The target is an AlpA family phage regulatory protein from Alteromonas: MTHIPHLKILRKSEVAETLGISLSGVREKTVHGLLPPFISLGPKKIGYLSHEIQAVISALSVGQGDEEIRKLISELVGKRKQYSEAITQSLFRPVGAEL

The starting binder is an antibody Fv: VH: QVQLQESGPGLVKPSETLSLTCTVSGGSISRSDVYWGWIRQPPGKGLEWIGSIFYKEYTRYNPSLKSRVTISVDTSKNQFSLKMNSMTAADTAVYYCARQKFTDDDDGGYYYYIYFDYWGQGTLVTVSS VL: QSALTQPPSVSGAPGQRVAISCTGSSANIGAGNDVHWYQQLPRTAPKLLIYGDDKRPSGVPDRFSGSQSGTSASLVITGLQPEDEADYFCQSFDWVSRSTVFGTGTKVTVL

The two are predicted to dock like this:
Amino acid sequence: MTHIPHLKILRKSEVAETLGISLSGVREKTVHGLLPPFISLGPKKIGYLSHEIQAVISALSVGQGDEEIRKLISELVGKRKQYSEAITQSLFRPVGAEL
Amino acid sequence: QVQLQESGPGLVKPSETLSLTCTVSGGSISRSDVYWGWIRQPPGKGLEWIGSIFYKEYTRYNPSLKSRVTISVDTSKNQFSLKMNSMTAADTAVYYCARQKFTDDDDGGYYYYIYFDYWGQGTLVTVSS
Amino acid sequence: QSALTQPPSVSGAPGQRVAISCTGSSANIGAGNDVHWYQQLPRTAPKLLIYGDDKRPSGVPDRFSGSQSGTSASLVITGLQPEDEADYFCQSFDWVSRSTVFGTGTKVTVL
Repeated sequence: MTHIPHLKILRKSEVAETLGISLSGVREKTVHGLLPPFISLGPKKIGYLSHEIQAVISALSVGQGDEEIRKLISELVGKRKQYSEAITQSLFRPVGAEL
Repeated sequence: QVQLQESGPGLVKPSETLSLTCTVSGGSISRSDVYWGWIRQPPGKGLEWIGSIFYKEYTRYNPSLKSRVTISVDTSKNQFSLKMNSMTAADTAVYYCARQKFTDDDDGGYYYYIYFDYWGQGTLVTVSS
Repeated sequence: QSALTQPPSVSGAPGQRVAISCTGSSANIGAGNDVHWYQQLPRTAPKLLIYGDDKRPSGVPDRFSGSQSGTSASLVITGLQPEDEADYFCQSFDWVSRSTVFGTGTKVTVL
């Protein structure tokens, strides 16, 4: 069974602190595709998924370069729907009527 | 203030390569907060983004055009360029260069703005035999 | 290629209010977005009219206003004037594909 990550949302400042870089560094990495695309939290508010930021840190820790990180991010984004569906299914257990 | 001027041929034969240059004046092309973009507009139609380049050679292209487009930058001349291969009559358009700015919001980091704040005058490129 | 839908035309008499819609998706306008508007007068280059949904660059009259809600945005022109007759384009950024997307364009006619 696919492990569902703990979902937590980080603001830009928390991402900057976690990565040890400036706010302008977070903006530049986001625009250049070196951080996962953020999600909307409402009008003109964004956040980053903490587990996706941790995945990027893990890639950096083993010396992966920009193109490897962009590929990782594509894979992370592709899993967003799968995780959302898995969480929703676990919340709405089917009524047992199996025969 | 920053000004952009397109230069290049106005007529290209079918199957040949379009080559355009944009000269930037009144400011440096080597800025960390902008991309430099190419947009085209077929006669009587809407705007289509072709691609954008960061001065350190990171590029992004419209997926529908990516296979035949190359954008490059020459920081020593304060210029960036477009090459588009295999031109057809459907590529007849006005081609614009533009500065694509990206900044934080007014509140200092809730989200990002990415937009074109300065445009060149445009140059008509006709593809005809 | 366009990903943002606009009405092809709108019209109004001088002094009236017109509104131009721009409809996108959760991947662009709905992703916390940056809807920008450009005015293109006949035979001229586009000019930035509104950025960041609702902000006017210096020199743009306050009769132009923008707003965004959900996956859609709107440009409103109040006190319509003959010089407002132009094409209007919305633009957003798709953060998943890192691509710029323009709207299909709206011709404003002043009656």

All structures and outcomes described here are computed predictions, and none comes from an experiment. Residues are numbered sequentially along each chain, not by an antibody numbering scheme.

The site combines a largely nonpolar patch, around target Thr30, Val31, Phe38 and Ile46, with the positive side chains of Lys12, Arg27 and Lys44. The long heavy-chain CDR-H3 loop reaches across both, while CDR-H1 and CDR-H2 meet target His32. On the light-chain side, CDR-L3 shares the nonpolar patch and CDR-L2 faces target Lys44. Each variant is compared with the parent sequence, meaning the best design so far.

## Variant 1: position 111

Heavy-chain Y111P gives a large predicted loss. In the parent sequence, this CDR-H3 tyrosine lies against target Lys44 and Ile46, and its backbone hydrogen-bonds to Lys12. Proline removes the aromatic ring and restricts the backbone, which this version of the loop may not accommodate. The variant has no reliable bound structure and is dropped.

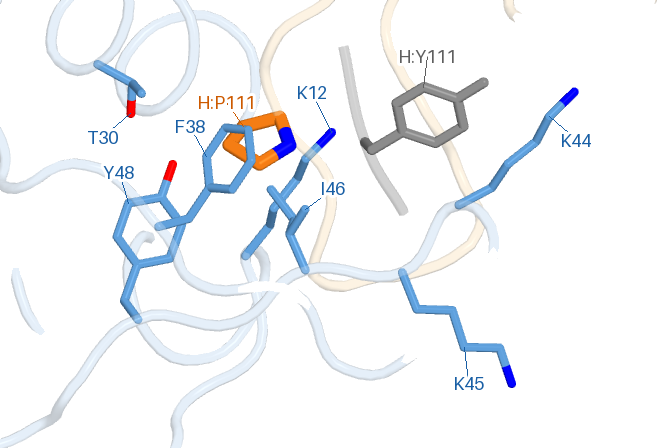
Heavy-chain Y111P is overlaid on the parent structure, with the old side chain gray, the new one orange and target residues, including Lys12, Lys44 and Ile46, blue. Dashes in these pictures mark polar contacts in a single prediction; the description keeps to bonds found in a majority of the models.

## Variant 2: four tyrosines

With heavy-chain Y35L, Y58S, Y110F and Y111F, predicted binding is much weaker. Heavy-chain Tyr35 and Tyr58 both rest against target His32, while heavy-chain Tyr110 and Tyr111 cover the target from Lys44 to Ile46. Smaller side chains around His32 may cost packing, but the new contacts are uncertain and no change is isolated.

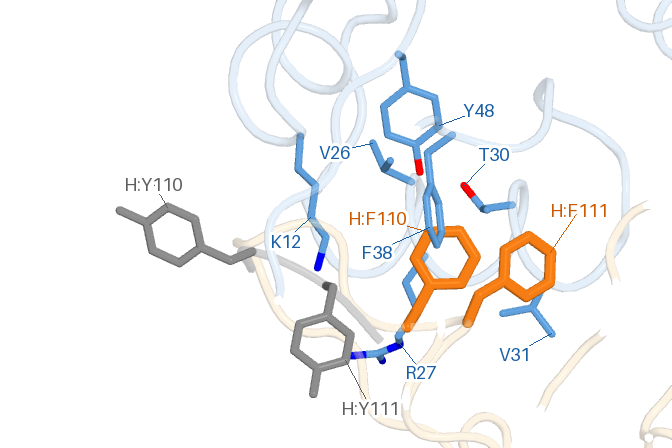
Heavy-chain Y111F and Y110F are overlaid on the parent structure with target Lys12, Arg27 and Phe38.

## Variant 3: basic side chains

Heavy-chain F54R, G108K and Y110F with light-chain D53R lower predicted affinity sharply. Heavy-chain Phe54 originally touches target His32, and light-chain Asp53 forms a salt bridge with target Lys44. Adding positive charge against an already basic site plausibly causes repulsion, though there is no dependable model of the complex to confirm it.

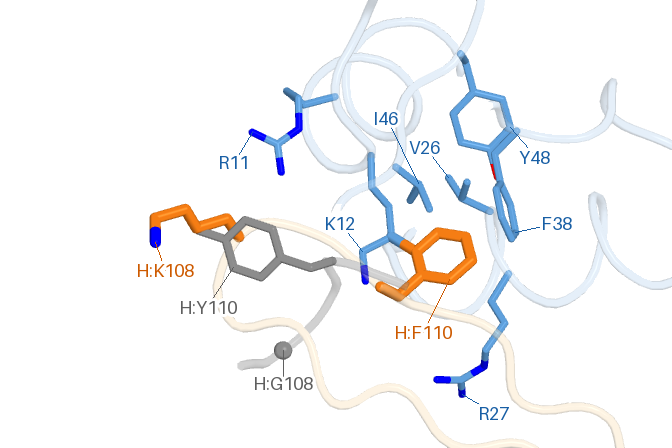
Heavy-chain Y110F and G108K appear with target Arg11, Lys12 and Arg27.

## Variant 4: ring sizes

Combining heavy-chain F102L and Y111W with light-chain W95V brings a large predicted loss. Heavy-chain Phe102 covers target Arg27 and Val31 in the parent sequence, and light-chain Trp95 covers target Thr30, Val31 and Phe38. Leucine and valine offer less surface and may leave this patch poorly filled, but the variant cannot be placed with confidence.

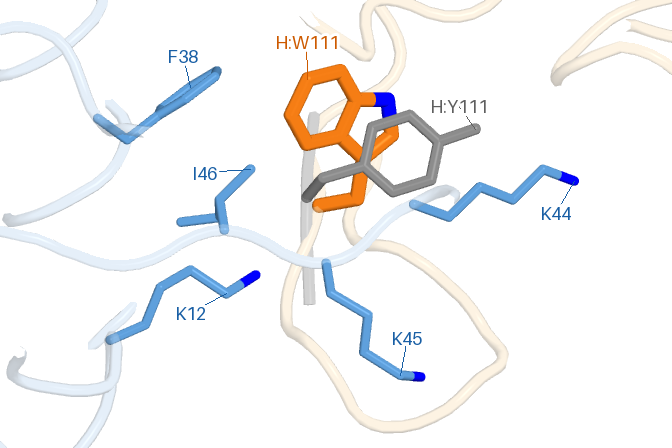
Heavy-chain Y111W is shown with target Lys12, Lys44 and Ile46.

## Variant 5: around target Val31

Predicted binding is far weaker with heavy-chain Y35W, Y112I and I114N plus light-chain D53N. Heavy-chain Tyr35 and Ile114 normally meet target Val31, and heavy-chain Tyr112 fills the neighbouring surface. The asparagines put a polar group at a nonpolar contact and remove the charge paired with target Lys44. Either could matter, but the bound arrangement is unresolved.

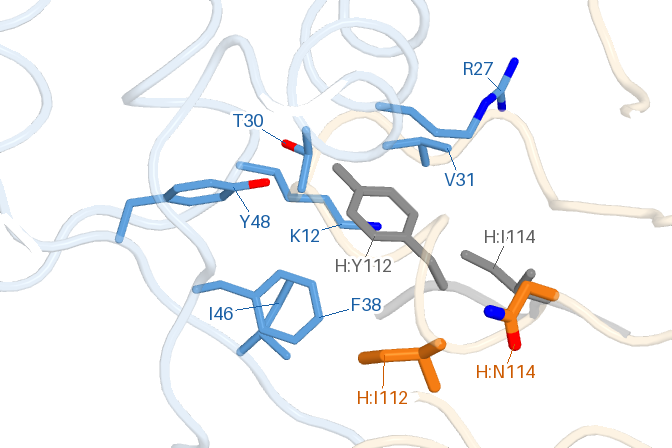
Heavy-chain Y112I and I114N are superimposed on the parent structure with target Thr30, Val31 and Phe38.

## Variant 6: arginines and a threonine

The variant carrying heavy-chain Y110R and I114T with light-chain G30R is predicted to bind much more weakly. In the parent sequence, heavy-chain Tyr110 leans on target Lys45 and heavy-chain Ile114 on target Val31, while light-chain Gly30 has no stable partner. Extra positive charge and reduced nonpolar contact are possible causes, with no trustworthy structure to separate them.

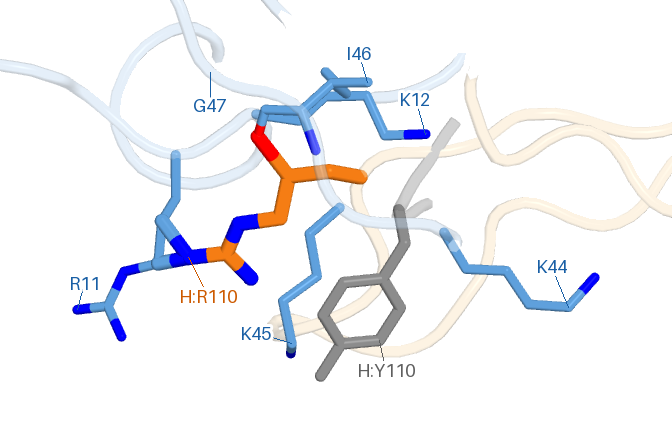
Heavy-chain Y110R is drawn with target Arg11, Lys12, Lys44 and Lys45.

## Variant 7: four loops

Heavy-chain S32G and Y112T with light-chain D53E and R98P produce a large predicted loss. Heavy-chain Tyr112 contacts target Lys12, Arg27, Thr30, Phe38 and Ile46 and hydrogen-bonds to Tyr48. Light-chain Arg98 bonds to the target backbone at Thr30 and Leu35. Threonine may be too small and polar, and proline cannot donate those bonds, although the resulting contacts are unknown.

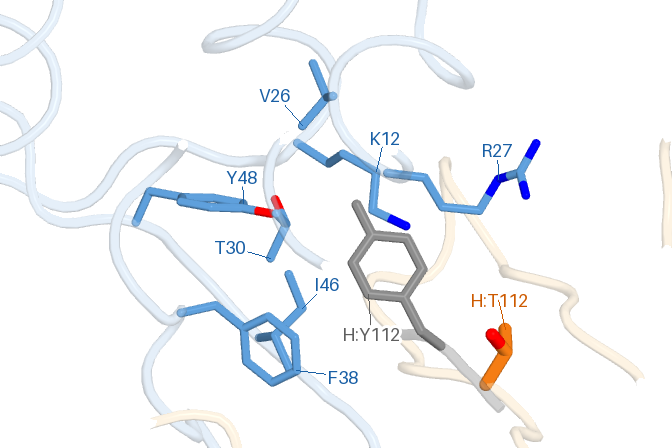
Heavy-chain Y112T appears with target Arg27, Phe38 and Tyr48.

## Variant 8: glycines and other sites

Predicted affinity is much lower for heavy-chain S32N and G109Y with light-chain G52E and W95F. Both glycines bond through their backbones, heavy-chain Gly109 to target Lys12 and light-chain Gly52 to target Lys44. These particular replacements might disturb that geometry, and phenylalanine offers less surface than tryptophan. No convincing complex emerges to test either idea.

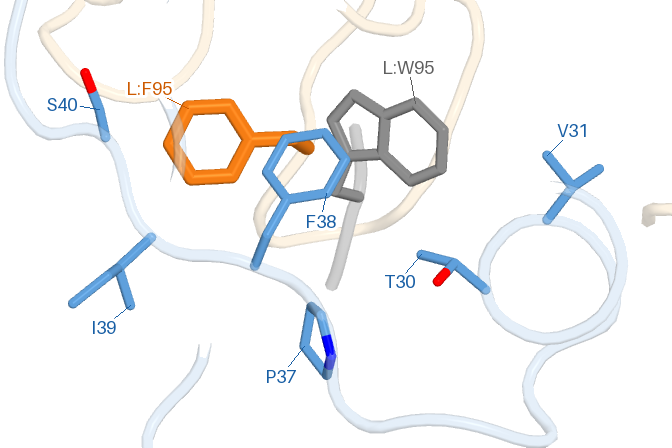
Light-chain W95F is shown with target Thr30, Val31 and Phe38.

## Variant 9: added aromatics

Heavy-chain D104Y and G109Y with light-chain D54W weaken predicted binding greatly. Heavy-chain Asp104 forms salt bridges with target Lys12 and Arg27, which tyrosine cannot reproduce. Light-chain Asp54 has no lasting contact, but replacing it also removes negative charge. A poorer charge match is a reasonable inference, though the variant's placement is uncertain.

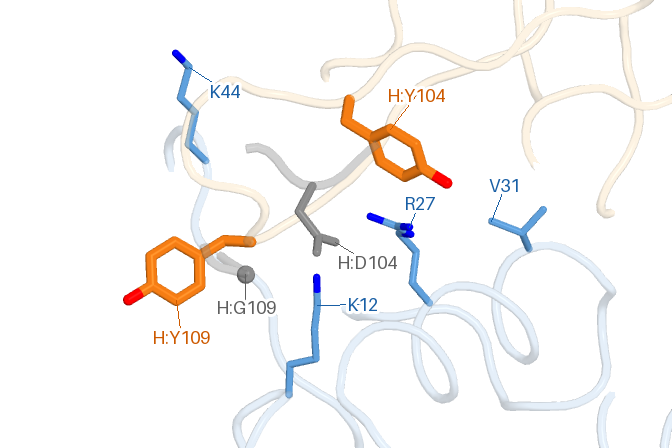
Heavy-chain G109Y and D104Y are drawn with target Lys12, Arg27 and Lys44.

## Variant 10: three loops

With heavy-chain Y58F, D104S and Y111R plus light-chain A31P, predicted affinity is lower. Heavy-chain Ser104 loses the salt bridges to target Lys12 and Arg27, a likely contributor. Heavy-chain Phe58 keeps its packing but lacks the hydroxyl that bonds to the backbone of target His32.

Heavy-chain Arg111 gains a backbone bond with target Lys44 while giving up Lys12 and Ile46. Nearby, heavy-chain Tyr110 takes over the bond to target Lys12 from heavy-chain Gly109 and loses its own to target Ile46. Light-chain Pro31 only grazes target Ser40, as alanine does.

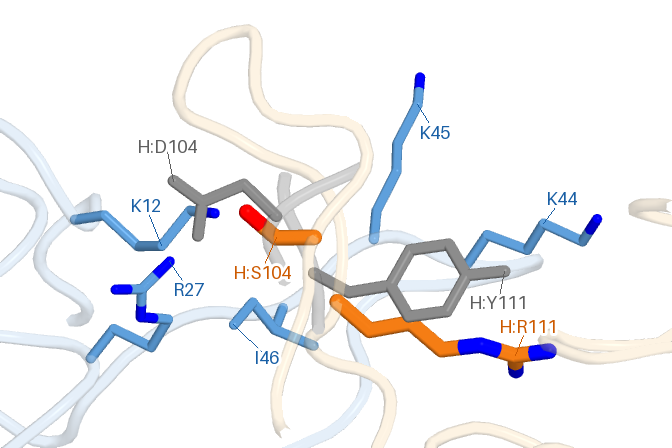
Heavy-chain Y111R and D104S appear with target Lys12, Arg27 and Lys44.

## Variant 11: the rim

A large predicted loss follows heavy-chain S32Q and D105N with light-chain D54F. Heavy-chain Ser32 and Asp105 merely brush target Glu28 and Lys44, respectively, and light-chain Asp54 has no steady partner. The variant yields no reliable complex, and these slight contacts do not explain why, although removing negative charge may contribute.

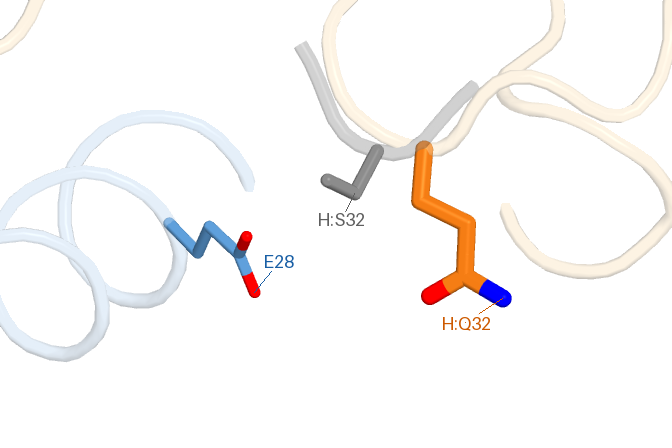
Heavy-chain S32Q is overlaid on the parent structure with target Glu28.

## Variant 12: charges on both chains

Heavy-chain R60Y and Y111E with light-chain A31S and R98T make predicted binding far weaker. The changes remove the ring lying on target Lys44 and Ile46, along with the arginine that reaches the target backbone at Thr30 and Leu35. The new contacts are unresolved, but a more negative binder is evidently not enough by itself.

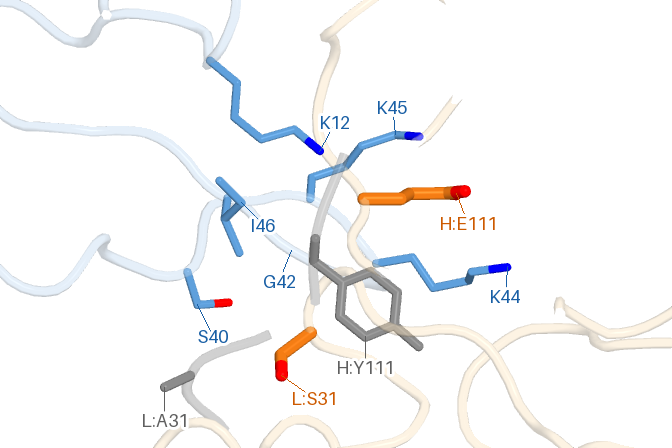
Heavy-chain Y111E and light-chain A31S are shown with target Ser40, Lys44 and Ile46.

## Variant 13: backbone flexibility

Predicted affinity falls steeply with heavy-chain R60G and F102P plus light-chain V96L. Heavy-chain Arg60 has no regular contact, and light-chain Val96 touches target Pro37. Replacing heavy-chain Phe102 takes a ring off target Arg27 and Val31 and could reshape CDR-H3, though no dependable structure shows this. The starting design remains the parent sequence.

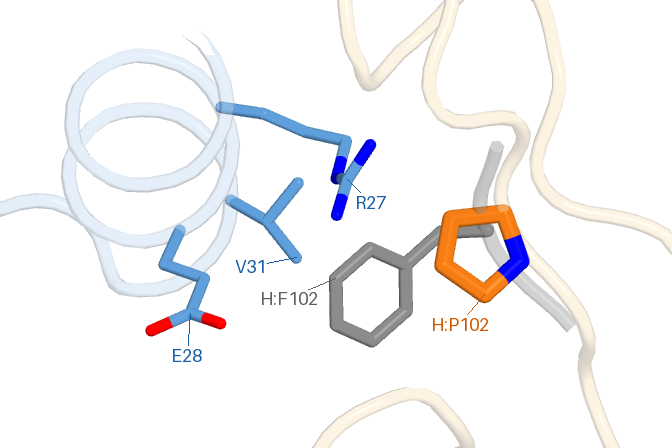
Heavy-chain F102P is superimposed on the parent structure with target Arg27, Glu28 and Val31.

## Variant 14: CDR-H3 and its surroundings

Heavy-chain R60K, G109D and Y112I with light-chain A31P give a predicted gain. Heavy-chain Asp109 packs and forms a salt bridge with target Arg11, bonds to the backbone of target Lys12, and takes over the backbone pairing with target Ile46 from heavy-chain Tyr110. Heavy-chain Ile112 loses the bond to target Tyr48 but fits against Arg27, Thr30, Val31 and Phe38. Heavy-chain Gly108 also gains a backbone bond to target Lys12.

Heavy-chain Lys60 and light-chain Pro31 make little or no contact, so the acid beside a target arginine is the likeliest contributor, though it is not tested alone. Y112I also occurs in variant 5, with different companions and the opposite outcome. All four changes enter the parent sequence.

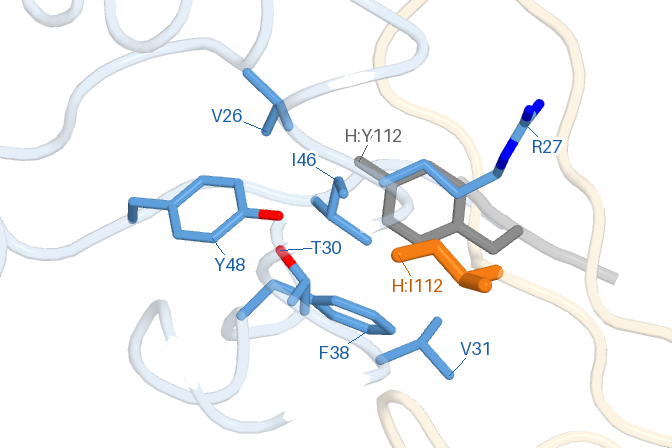
Heavy-chain Y112I is drawn with target Arg27, Thr30, Val31 and Phe38.

## Variant 15: rings and charges

With heavy-chain D104W and light-chain G32D and R98Y, the antibody is predicted to bind much more weakly. Tryptophan cannot keep the salt bridges from heavy-chain Asp104 to target Lys12 and Arg27, and tyrosine may miss the target backbone that light-chain Arg98 reaches. Light-chain Gly32 only skims target Phe38 and Ser40. With the complex unresolved, no single cause is established, and the changes are dropped.

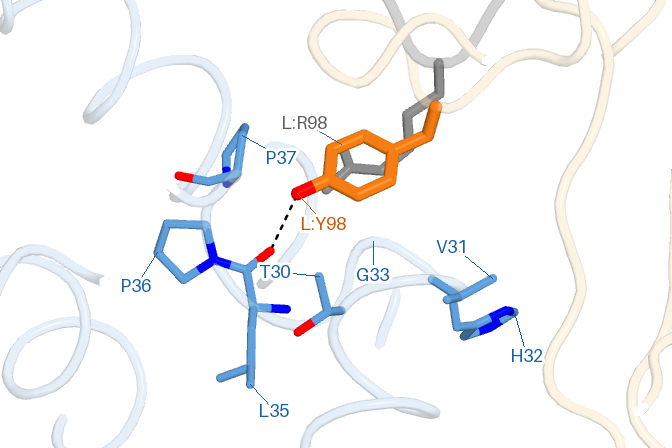
Light-chain R98Y appears with target Thr30, Gly33 and Leu35.

## Variant 16: position 110

Heavy-chain Y110S alone makes predicted binding stronger. The tyrosine rests on target Lys44 in the current parent sequence, whereas serine only lightly touches Lys12, Lys44 and Ile46. Heavy-chain Asp109 also loses its packing on target Arg11 and its bond to Lys12, and heavy-chain Tyr111 leaves target Phe38. These contacts do not explain the gain, though a smaller residue may let the loop settle more easily. The change is kept.

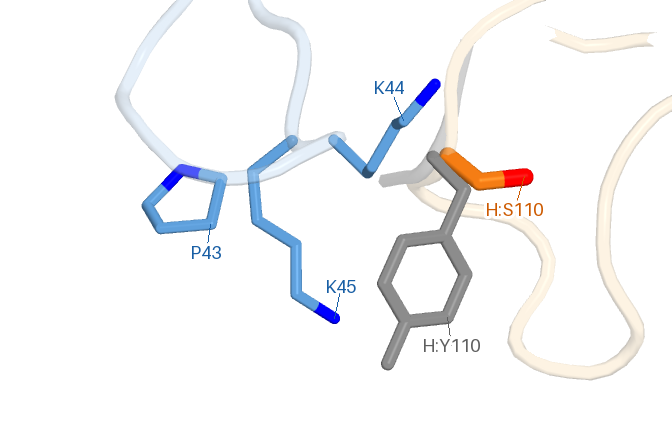
Heavy-chain Y110S is shown with target Pro43, Lys44 and Lys45.

## Variant 17: a hydroxyl group

Heavy-chain Y111F causes a large predicted loss. The tyrosine now hydrogen-bonds to target Ser40 and lies along Lys44, Lys45 and Ile46. Phenylalanine keeps the bulk without the hydroxyl, so perhaps a large ring sits well here only with that polar anchor. No reliable structure confirms this, and the parent sequence stands.

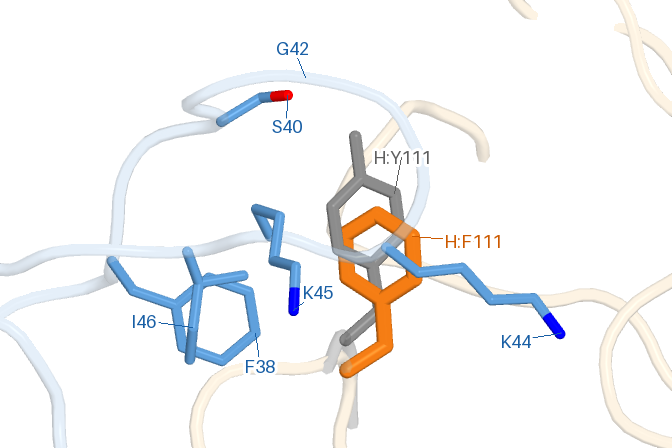
Heavy-chain Y111F is drawn with target Ser40, Lys44 and Ile46.

## Variant 18: the heavy-chain loops

The variant with heavy-chain S32R, F54Y and Y111P is predicted to bind more tightly. Heavy-chain Pro111 sits against target Lys44 and Ile46 without the bond to Ser40, while heavy-chain Asp107 and Ser110 gain hydrogen bonds to target Lys12. Heavy-chain Tyr54 preserves the contact with target His32, and heavy-chain Arg32 has no stable partner.

Y111P alone is a large predicted loss in variant 1. Proline may suit the remodelled loop better, although the accompanying changes could also be responsible. All three are carried forward.

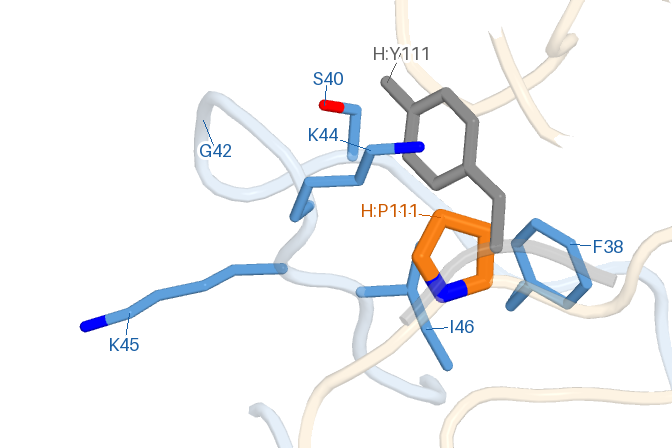
Heavy-chain Y111P appears with target Ser40, Lys44 and Ile46.

## The final design and what the target favors

Variant 18 is the best design overall, with much higher predicted affinity than the start. It carries heavy-chain S32R, F54Y, R60K, G109D, Y110S, Y111P and Y112I, plus light-chain A31P.

Its sequence is: VH: QVQLQESGPGLVKPSETLSLTCTVSGGSISRRDVYWGWIRQPPGKGLEWIGSIYYKEYTKYNPSLKSRVTISVDTSKNQFSLKMNSMTAADTAVYYCARQKFTDDDDGDSPIYIYFDYWGQGTLVTVSS VL: QSALTQPPSVSGAPGQRVAISCTGSSANIGPGNDVHWYQQLPRTAPKLLIYGDDKRPSGVPDRFSGSQSGTSASLVITGLQPEDEADYFCQSFDWVSRSTVFGTGTKVTVL

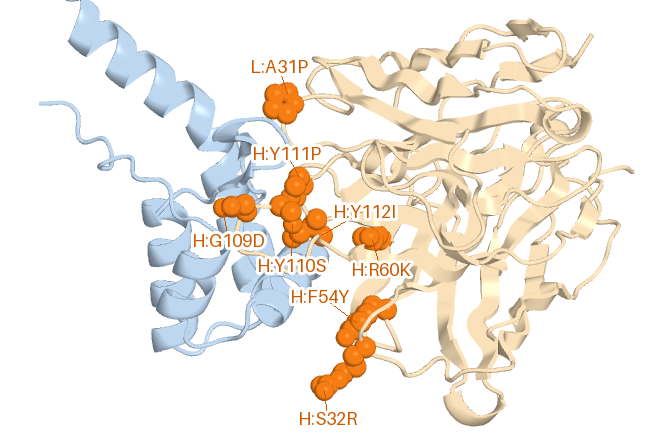
The whole final complex shows the target in pale blue, the binder in pale orange and the side chains that differ from the start as orange spheres.

The predictions favor acids placed directly against the target's basic residues. Heavy-chain Asp104 pairs with target Lys12 and Arg27, heavy-chain Asp106 with target Arg27, heavy-chain Asp109 with target Arg11, and light-chain Asp53 with target Lys44.

They also favor nonpolar cover over target Thr30, Val31 and Phe38, supplied by heavy-chain Phe102, Ile112 and Ile114 and light-chain Trp95. Aromatic rings at heavy-chain positions 35, 54 and 58 surround target His32, and light-chain Arg98 donates a hydrogen bond to its backbone. In the remodelled CDR-H3, compact heavy-chain Ser110 and Pro111 suit a loop whose backbone bonds to target Lys12 and Ile46.

The modelled losses argue against adding positive charge near the basic patch, replacing heavy-chain Asp104, or shrinking heavy-chain Phe102, heavy-chain Ile114 or light-chain Trp95, although all of this evidence comes from combined changes. Heavy-chain position 111 needs particular care: phenylalanine there gives a large predicted loss, and proline is favored only alongside other changes.